A tyrosine sits in the loop joining a helix to a strand in the UPF0250 protein CBE42_06990 from Gammaproteobacteria. That protein is our target, and the binder is a nanobody, numbered sequentially along its chain. All structures and binding outcomes here are computed predictions, with no affinity measurements behind them.

Target sequence: MNTENESLIDFPCDFPIKVIGKSDSDIDEHVVGILLKYVSTIYEGAVRSRRSKNGNYVALTITIKVTSQTQLDQIYQALGASDRVVMIL

Starting nanobody: EVQLVESGGGVVQPGGSLRLSCAASGSVTSINLAAWYRQAPGKQRELVALILSSGDTESADSVKGRFTISRVNAKDTVYLQMNSLRPEDTALYYCYMYQKLRGKQYAYWGQGTLVTVSS

Predicted structure:
């Protein structure tokens, strides 16, 4: 996500990060590990996953508390740098 | 129902070492990710180190080369070896565990163990 405008999001907020990754048993752990560098916690129940119809991909939705646009941008950059992340929605 | 219990904190001189440990009070079978956080007075909680189920680890830049996280897989016990301690490492250290079990995700926190580094 890239925006030239001042953020329209009221921070702090609960933000659902949506990620498509390759289907394997550790993709949620991998994504959680990246997010933990930028947030103070990931709450119980914050991570939801769904396999694609063919089973080749996993859609993850991780709800995190975000305190600034800068933090959110850093998270997107870190996720985008991962070999295991196919797409960020 | 599950409570993480940290231990091993204390007062130590700069340059000294401490080893923190974290165990679940109610026996937690197989964790996915474990981490140590710390919180100094008046500051936000920050990640210190994490360890994945693969054994792969990462540490905050401020502690790289000085702190090592490890775990005993069969007991779900997590350790933080802290070497070359500095006054700025003074904080309350918290254990965090993330567990995925049968499609549900669980998060556990301890109450913290205090580390004070002063001469």
């Amino acid at each position: 996500m890239n925006t030239e405008n001042e953020s329209l999001i009221d921070f702090p907020c609960d933000f659902p990060i949506k990620v498509i990754g390759k289907s394997d048993s550790d993709i949620d752990e991998h994504v959680v590990g990246i997010l933990l560098k930028y947030v103070s916690t990931i709450y119980e129940g914050a991570v939801r996953s769904r396999r694609s119809k063919n089973g080749n991909y996993v859609a993850l939705t991780i709800t995190i508390k975000v305190t600034s646009q800068t933090q959110l941008d850093q998270i997107y950059q870190a996720l985008g740098a991962s070999d295991r992340v196919v797409m960020i929605l | 129902e599950v409570q993480l219990v940290e231990s091993g904190g204390g007062v130590v001189q700069p340059g000294g070492s401490l080893r923190l440990s974290c165990a679940a009070s109610g026996s937690v079978t197989s964790i996915n990710l474990a981490a140590w956080y710390r919180q100094a007075p008046g500051k936000q909680r920050e990640l210190v180190a994490l360890i994945l189920s693969s054994g792969d680890t990462e540490s905050a830049d401020s502690v790289k080369g000085r702190f090592t996280i490890s775990r005993v897989n069969a007991k779900d016990t997590v350790y933080l070896q802290m070497n070359s301690l500095r006054p700025e490492d003074t904080a309350l250290y918290y254990c965090y565990m993330y567990q995925k079990l049968r499609g549900k995700q669980y998060a556990y926190w301890g109450q913290g163990t205090l580390v004070t580094v002063s001469s």

Each variant mutates the working design, the best nanobody so far, and is compared with it.

What is the expected affinity change for the E58D+Q105N variant? Prediction: an increase. The starting nanobody has no reliable pose, but this one settles into place. D58 in CDR2 forms a salt bridge with target K37. N105 in CDR3 hydrogen-bonds to the target backbone at Y43, G45, A46 and V47, a job suited to an amide that both donates and accepts. The pair shares the credit and becomes the working design.

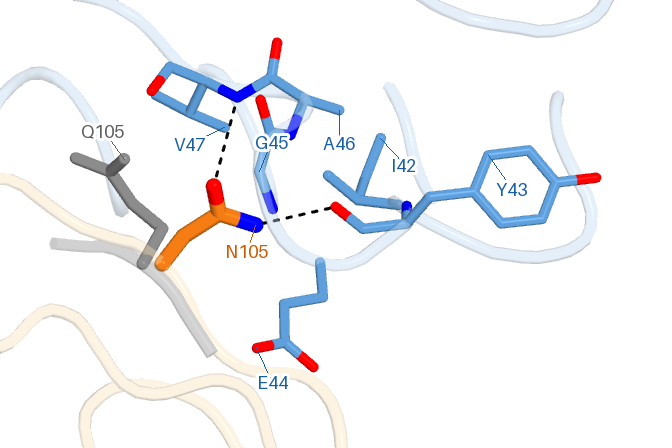
Q105N beside target I42 to V47, with the old side chain gray, the new one orange and target residues blue. These views use one predicted model apiece and draw its polar contacts as dashes; the discussion ignores those that don't recur across predictions.

Does L33R+K100R leave binding unchanged? Prediction: no, binding falls sharply. L33 in CDR1 rests on target V32 and L36, and K100 in CDR3 pairs with target D28, but the variant has no dependable pose. A charge against that hydrophobic helix surface is a plausible cause, though either arginine could be responsible. Neither is kept.

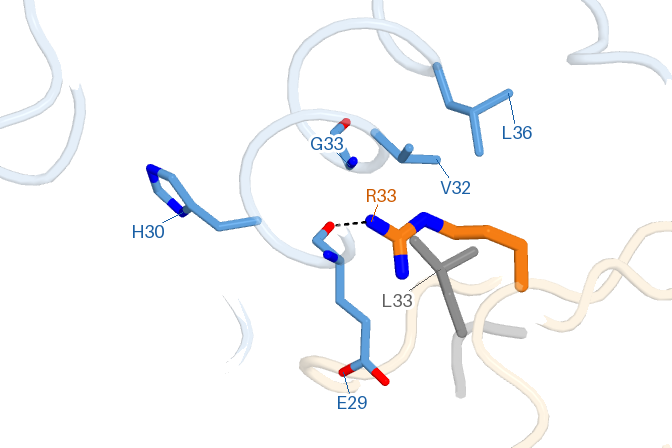
L33R near target E29, V32, G33 and L36.

Judge the S53Q variant: does binding to the target drop? Prediction: yes, it drops. S53 in CDR2 hydrogen-bonds to target E29 through both side chain and backbone. With glutamine the pose becomes uncertain, perhaps because a longer side chain cannot serve so close a partner. Serine stays.

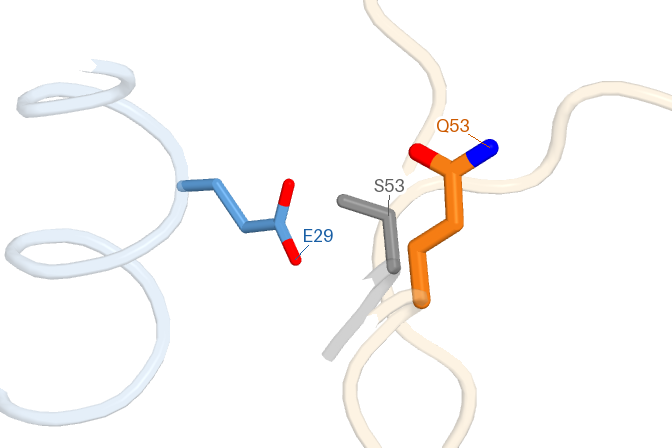
S53Q next to target E29.

What happens to binding if we go with D58N? Prediction: nothing really; it is roughly unchanged. The neutral amide gives up the salt bridge and only grazes target K37. That charge pair therefore seems to contribute little, although the working design retains D58.

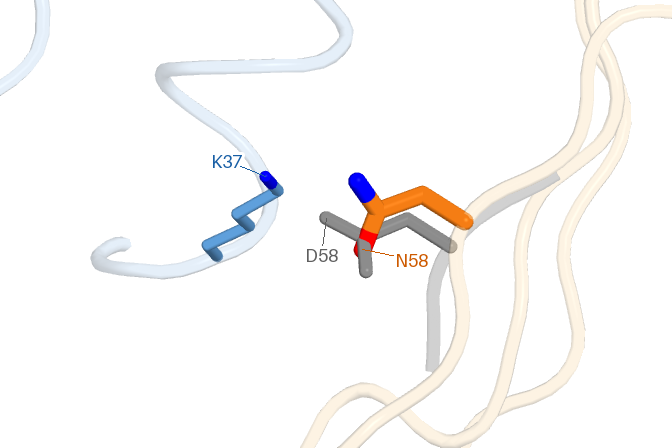
D58N next to target K37.

What is the expected affinity change for Y98W+N105S? Prediction: none to speak of. In CDR3, Y98 hydrogen-bonds to target D28 and touches V32 and V47; tryptophan trades that bond for added packing on D28 and E29. Serine at 105 bonds only to target G45, losing asparagine's wider reach, and framework Y37 loses its bond to the backbone of target L36. A gain and a loss may be cancelling. The pair is set aside.

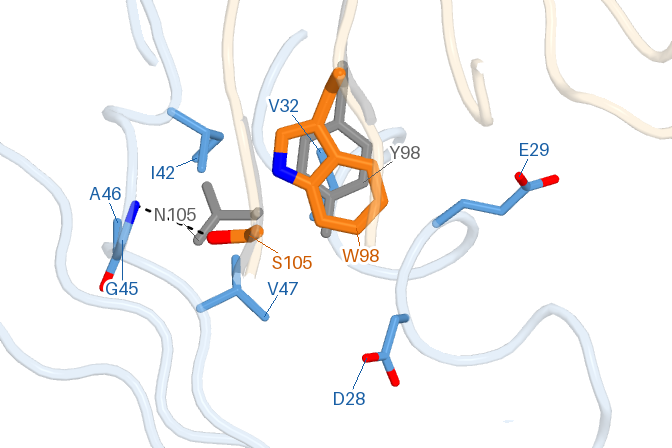
Y98W+N105S among target D28, E29, V32, G45 and V47.

Does L50F+S53V leave binding unchanged? Prediction: no, it goes down a long way. L50 in CDR2 lies over target G33, S53 bonds to target E29, and the variant cannot be placed with confidence. Phenylalanine may crowd the helix, while valine has no hydroxyl to offer the glutamate. Their effects cannot be separated, and both are dropped.

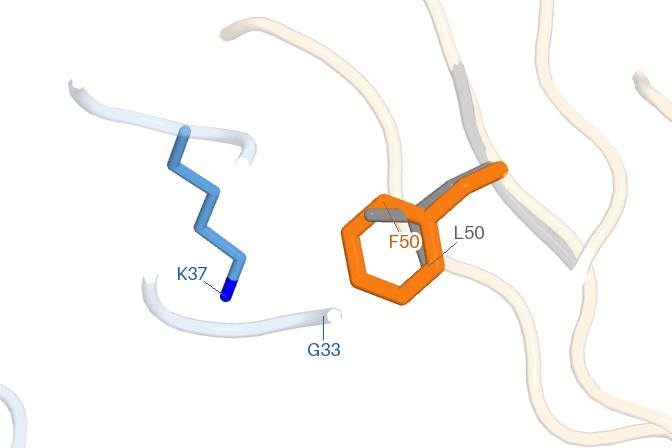
L50F near target G33 and K37, with the variant laid onto the earlier design's pose.

Judge the A107L variant: does binding drop? Prediction: no, it holds steady. A107 in CDR3 only brushes target I42 and E44. Leucine packs against both and adds a backbone hydrogen bond to E44. However, binder Y98 loses its bond to target D28, and binder N105 loses contact with target Y43 and E44, which may offset the gains. Alanine remains.

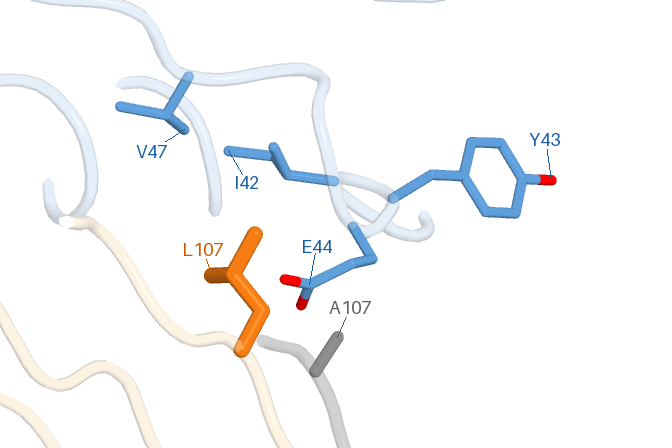
A107L beside target I42, Y43 and E44.

What happens to binding with Y98W alone? Prediction: it improves. The tyrosine's hydrogen bond to target D28 goes, but the larger ring spreads across target D28, E29, V32 and V47, spanning helix and strand. Broad coverage appears to be worth more here than the hydroxyl. The result also suggests that N105S masked this benefit in the earlier pair. W98 joins the working design.

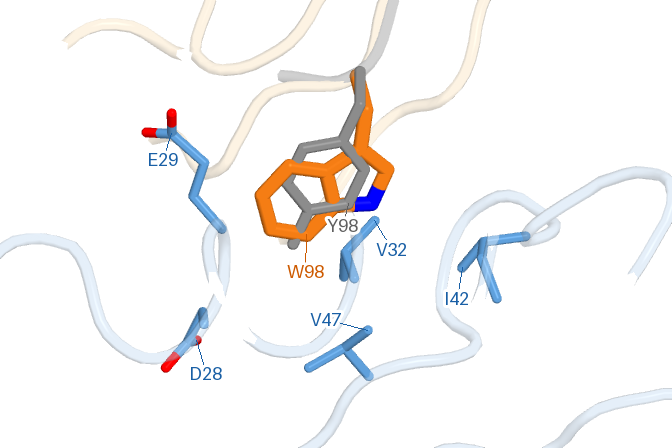
Y98W among target D28, E29, V32, I42 and V47.

What is the expected affinity change for K100L+A107V? Prediction: a large increase. Leucine gives up lysine's salt bridge with target D28 and hydrogen bond to target S49, and packs against both residues. Valine turns a glancing contact into packing on target Y43 and E44, with a backbone hydrogen bond to E44. Binder W98 now reaches target I42, and in the framework L47 meets target L36 while Y37 shifts its bond to the backbone of target S40. Closer nonpolar fit may explain the gain, though neither mutation can claim it alone. Both are carried forward.

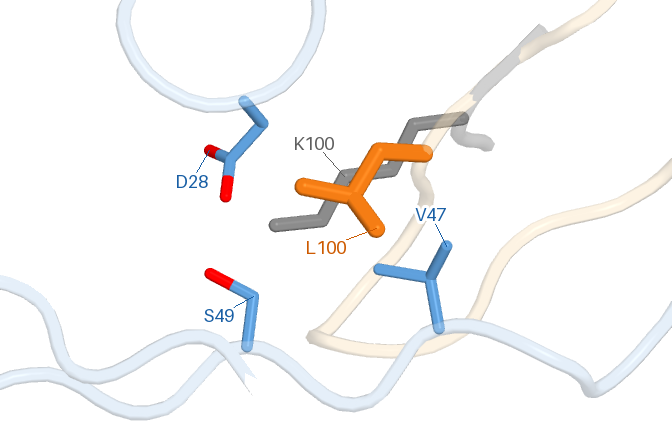
K100L beside target D28, V47 and S49.

Does L100K+N105S leave binding unchanged? Prediction: no, it goes down steeply. Lysine restores the salt bridge with target D28 and the bond to target S49, but serine loses asparagine's backbone bonds and merely skims target E44 to V47. Binder W98 also slips off target I42. Regaining the charge pair is evidently not enough to carry this variant, so L100 and N105 stay.

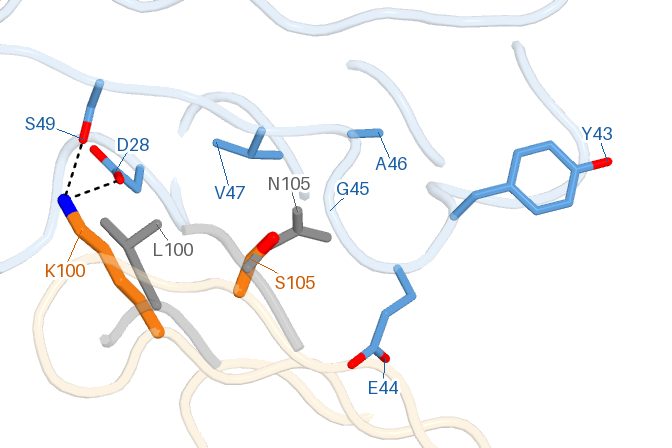
L100K+N105S near target D28, S49 and Y43 to V47.

Judge the L50P variant: does binding drop? Prediction: no, it stays about level. Leucine's contact with target G33 disappears, and proline finds no lasting partner. Binder N32 also loses its hydrogen bond to target E29. The packing at position 50 looks dispensable, but with nothing gained, leucine is retained.

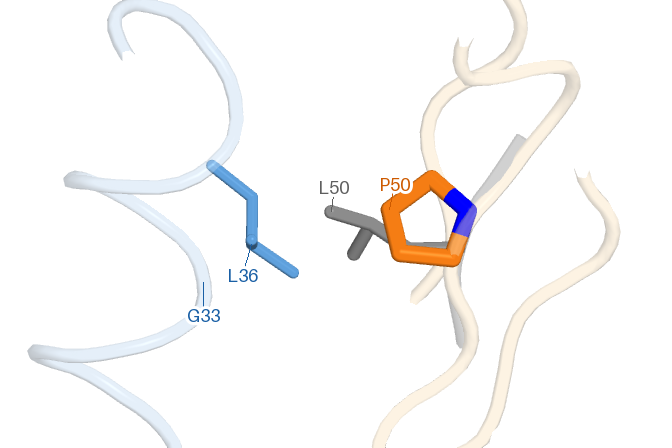
L50P near target G33 and L36.

What happens to binding if we go with L50D+V107L? Prediction: it gets much weaker. L50 covers target G33 and V107 sits on target Y43 and E44, whereas the variant has no trustworthy pose. Since proline at 50 and, in an earlier design, leucine at 107 are each tolerated, burying aspartate's charge against the helix is the likelier problem. That remains an inference, and both mutations are discarded.

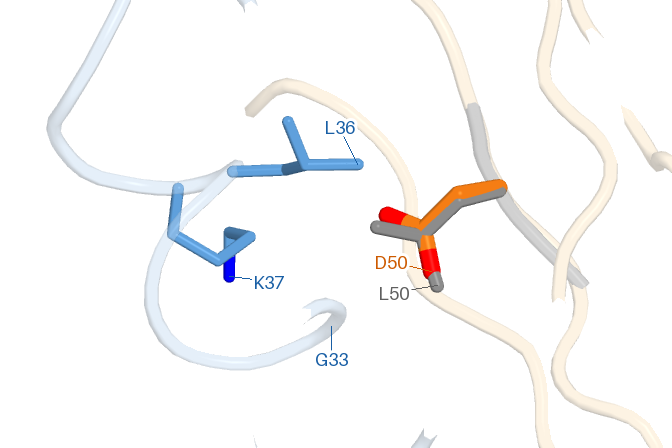
L50D near target G33, L36 and K37, with the variant laid onto the earlier design's pose.

What is the expected affinity change for L52H+K104Q? Prediction: a decrease. In CDR2, histidine replaces leucine's packing on target E29 with a hydrogen bond. In CDR3, glutamine removes a positive charge near target R48, but also loses lysine's packing against that residue. Binder L33 and L47 both leave target L36. Lost packing may outweigh the tidier polar chemistry, and the working design stands.

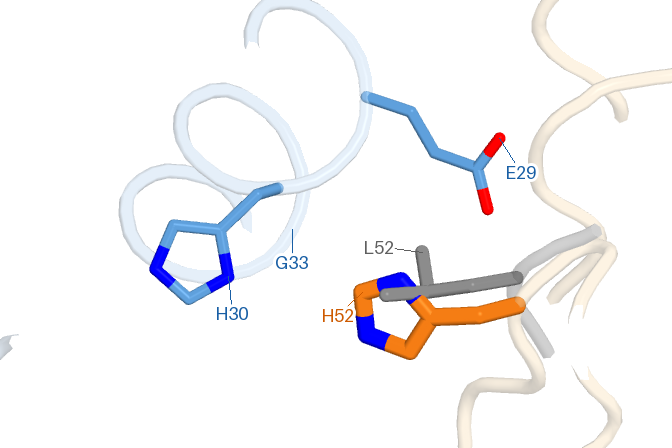
L52H beside target E29, H30 and G33.

Does G103S leave binding unchanged? Prediction: no, binding falls a great deal. G103 in CDR3 makes a backbone-to-backbone hydrogen bond with target S49 on the strand. Serine bonds through its side chain instead, and binder L100 loses its contact with S49. Glycine probably allows a close approach or loop shape that even a small side chain disturbs, so it stays.

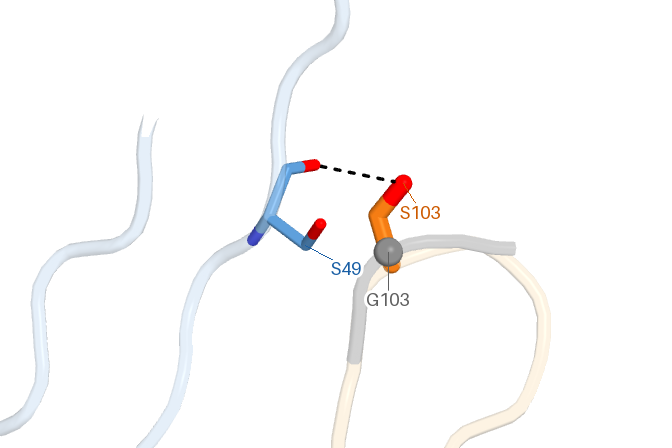
G103S next to target S49.

Judge the N105Q variant: does binding drop? Prediction: yes, and by a lot. Glutamine keeps a hydrogen bond to the backbone of target Y43 but loses those to G45, A46 and V47. Binder W98 also comes away from target I42 and V47. The amide is the same, so the extra methylene seems to push it out of register. N105 is kept, and this reversal suggests it contributes to the gain in the first variant.

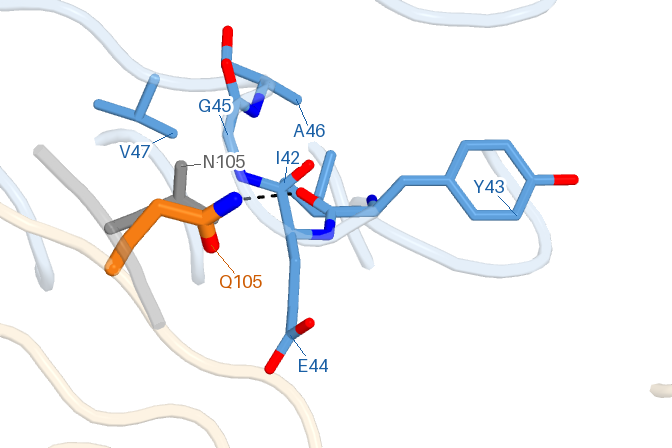
N105Q beside target I42 to V47.

What happens to binding with N32R+N105K? Prediction: it weakens greatly. N32 in CDR1 hydrogen-bonds to target E29 and N105 grips the target backbone, but with the long, charged replacements no convincing pose emerges. Lysine cannot reproduce asparagine's mix of donor and acceptor, which might be enough, so the arginine's effect is unknown. Neither is adopted.

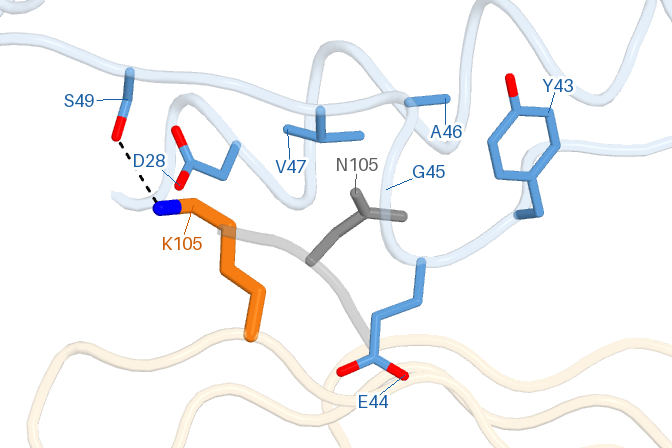
N105K near target D28, Y43 to V47 and S49.

What is the expected affinity change for L52I? Prediction: an increase. Leucine touches target E29, while isoleucine, branching closer to the backbone, covers target H30 as well. Binder S54 gains a hydrogen bond to target D26. These additions appear to outweigh the loss of binder S53's backbone bond to target E29 and the approach of binder D56 to the like-charged target D26. I52 is kept.

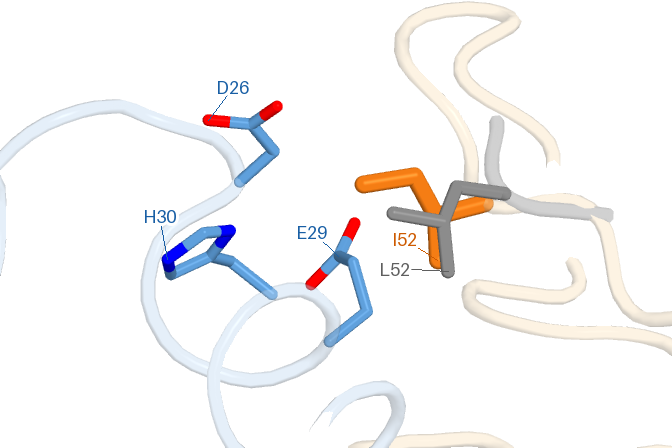
L52I beside target D26, E29 and H30.

The best design overall carries L52I+E58D+Y98W+K100L+Q105N+A107V. It has a confidently modelled interface and is predicted to bind far better than the start.

Final nanobody: EVQLVESGGGVVQPGGSLRLSCAASGSVTSINLAAWYRQAPGKQRELVALIISSGDTDSADSVKGRFTISRVNAKDTVYLQMNSLRPEDTALYYCYMWQLLRGKNYVYWGQGTLVTVSS

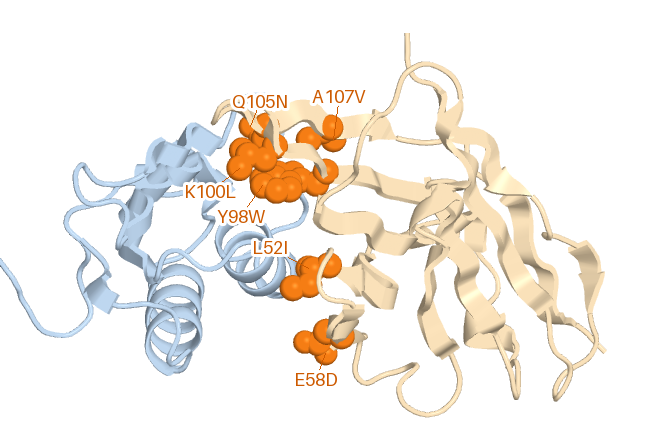
The final complex, with the target pale blue, the binder pale orange and side chains that differ from the start shown as orange spheres.

The predictions favor a CDR3 that fits closely along the target's loop and strand. That means asparagine at binder position 105 to bond with the target backbone from Y43 to V47, glycine at 103 against target S49, and a broad tryptophan at 98 reaching across target D28, E29, V32, I42 and V47. Hydrophobic L100 and V107 are favored as a pair on the binder's side.

Along the target's helix, they favor isoleucine at binder position 52 over target E29 and H30, and a small serine at 53 bonding to E29. Binder N32 on target E29 and binder L33 on target V32 and L36 are best left in place, though they are changed only in pairs. The salt bridge from binder position 58 and the packing from position 50 seem to matter less.

The predictions argue against adding a side chain at binder position 103, changing the reach of 105 or lengthening 53, and more tentatively against charge at 33 or 50 and an aromatic ring at 50. Despite the target's many charged residues, the models appear to reward close packing and well-placed backbone hydrogen bonds more than salt bridges.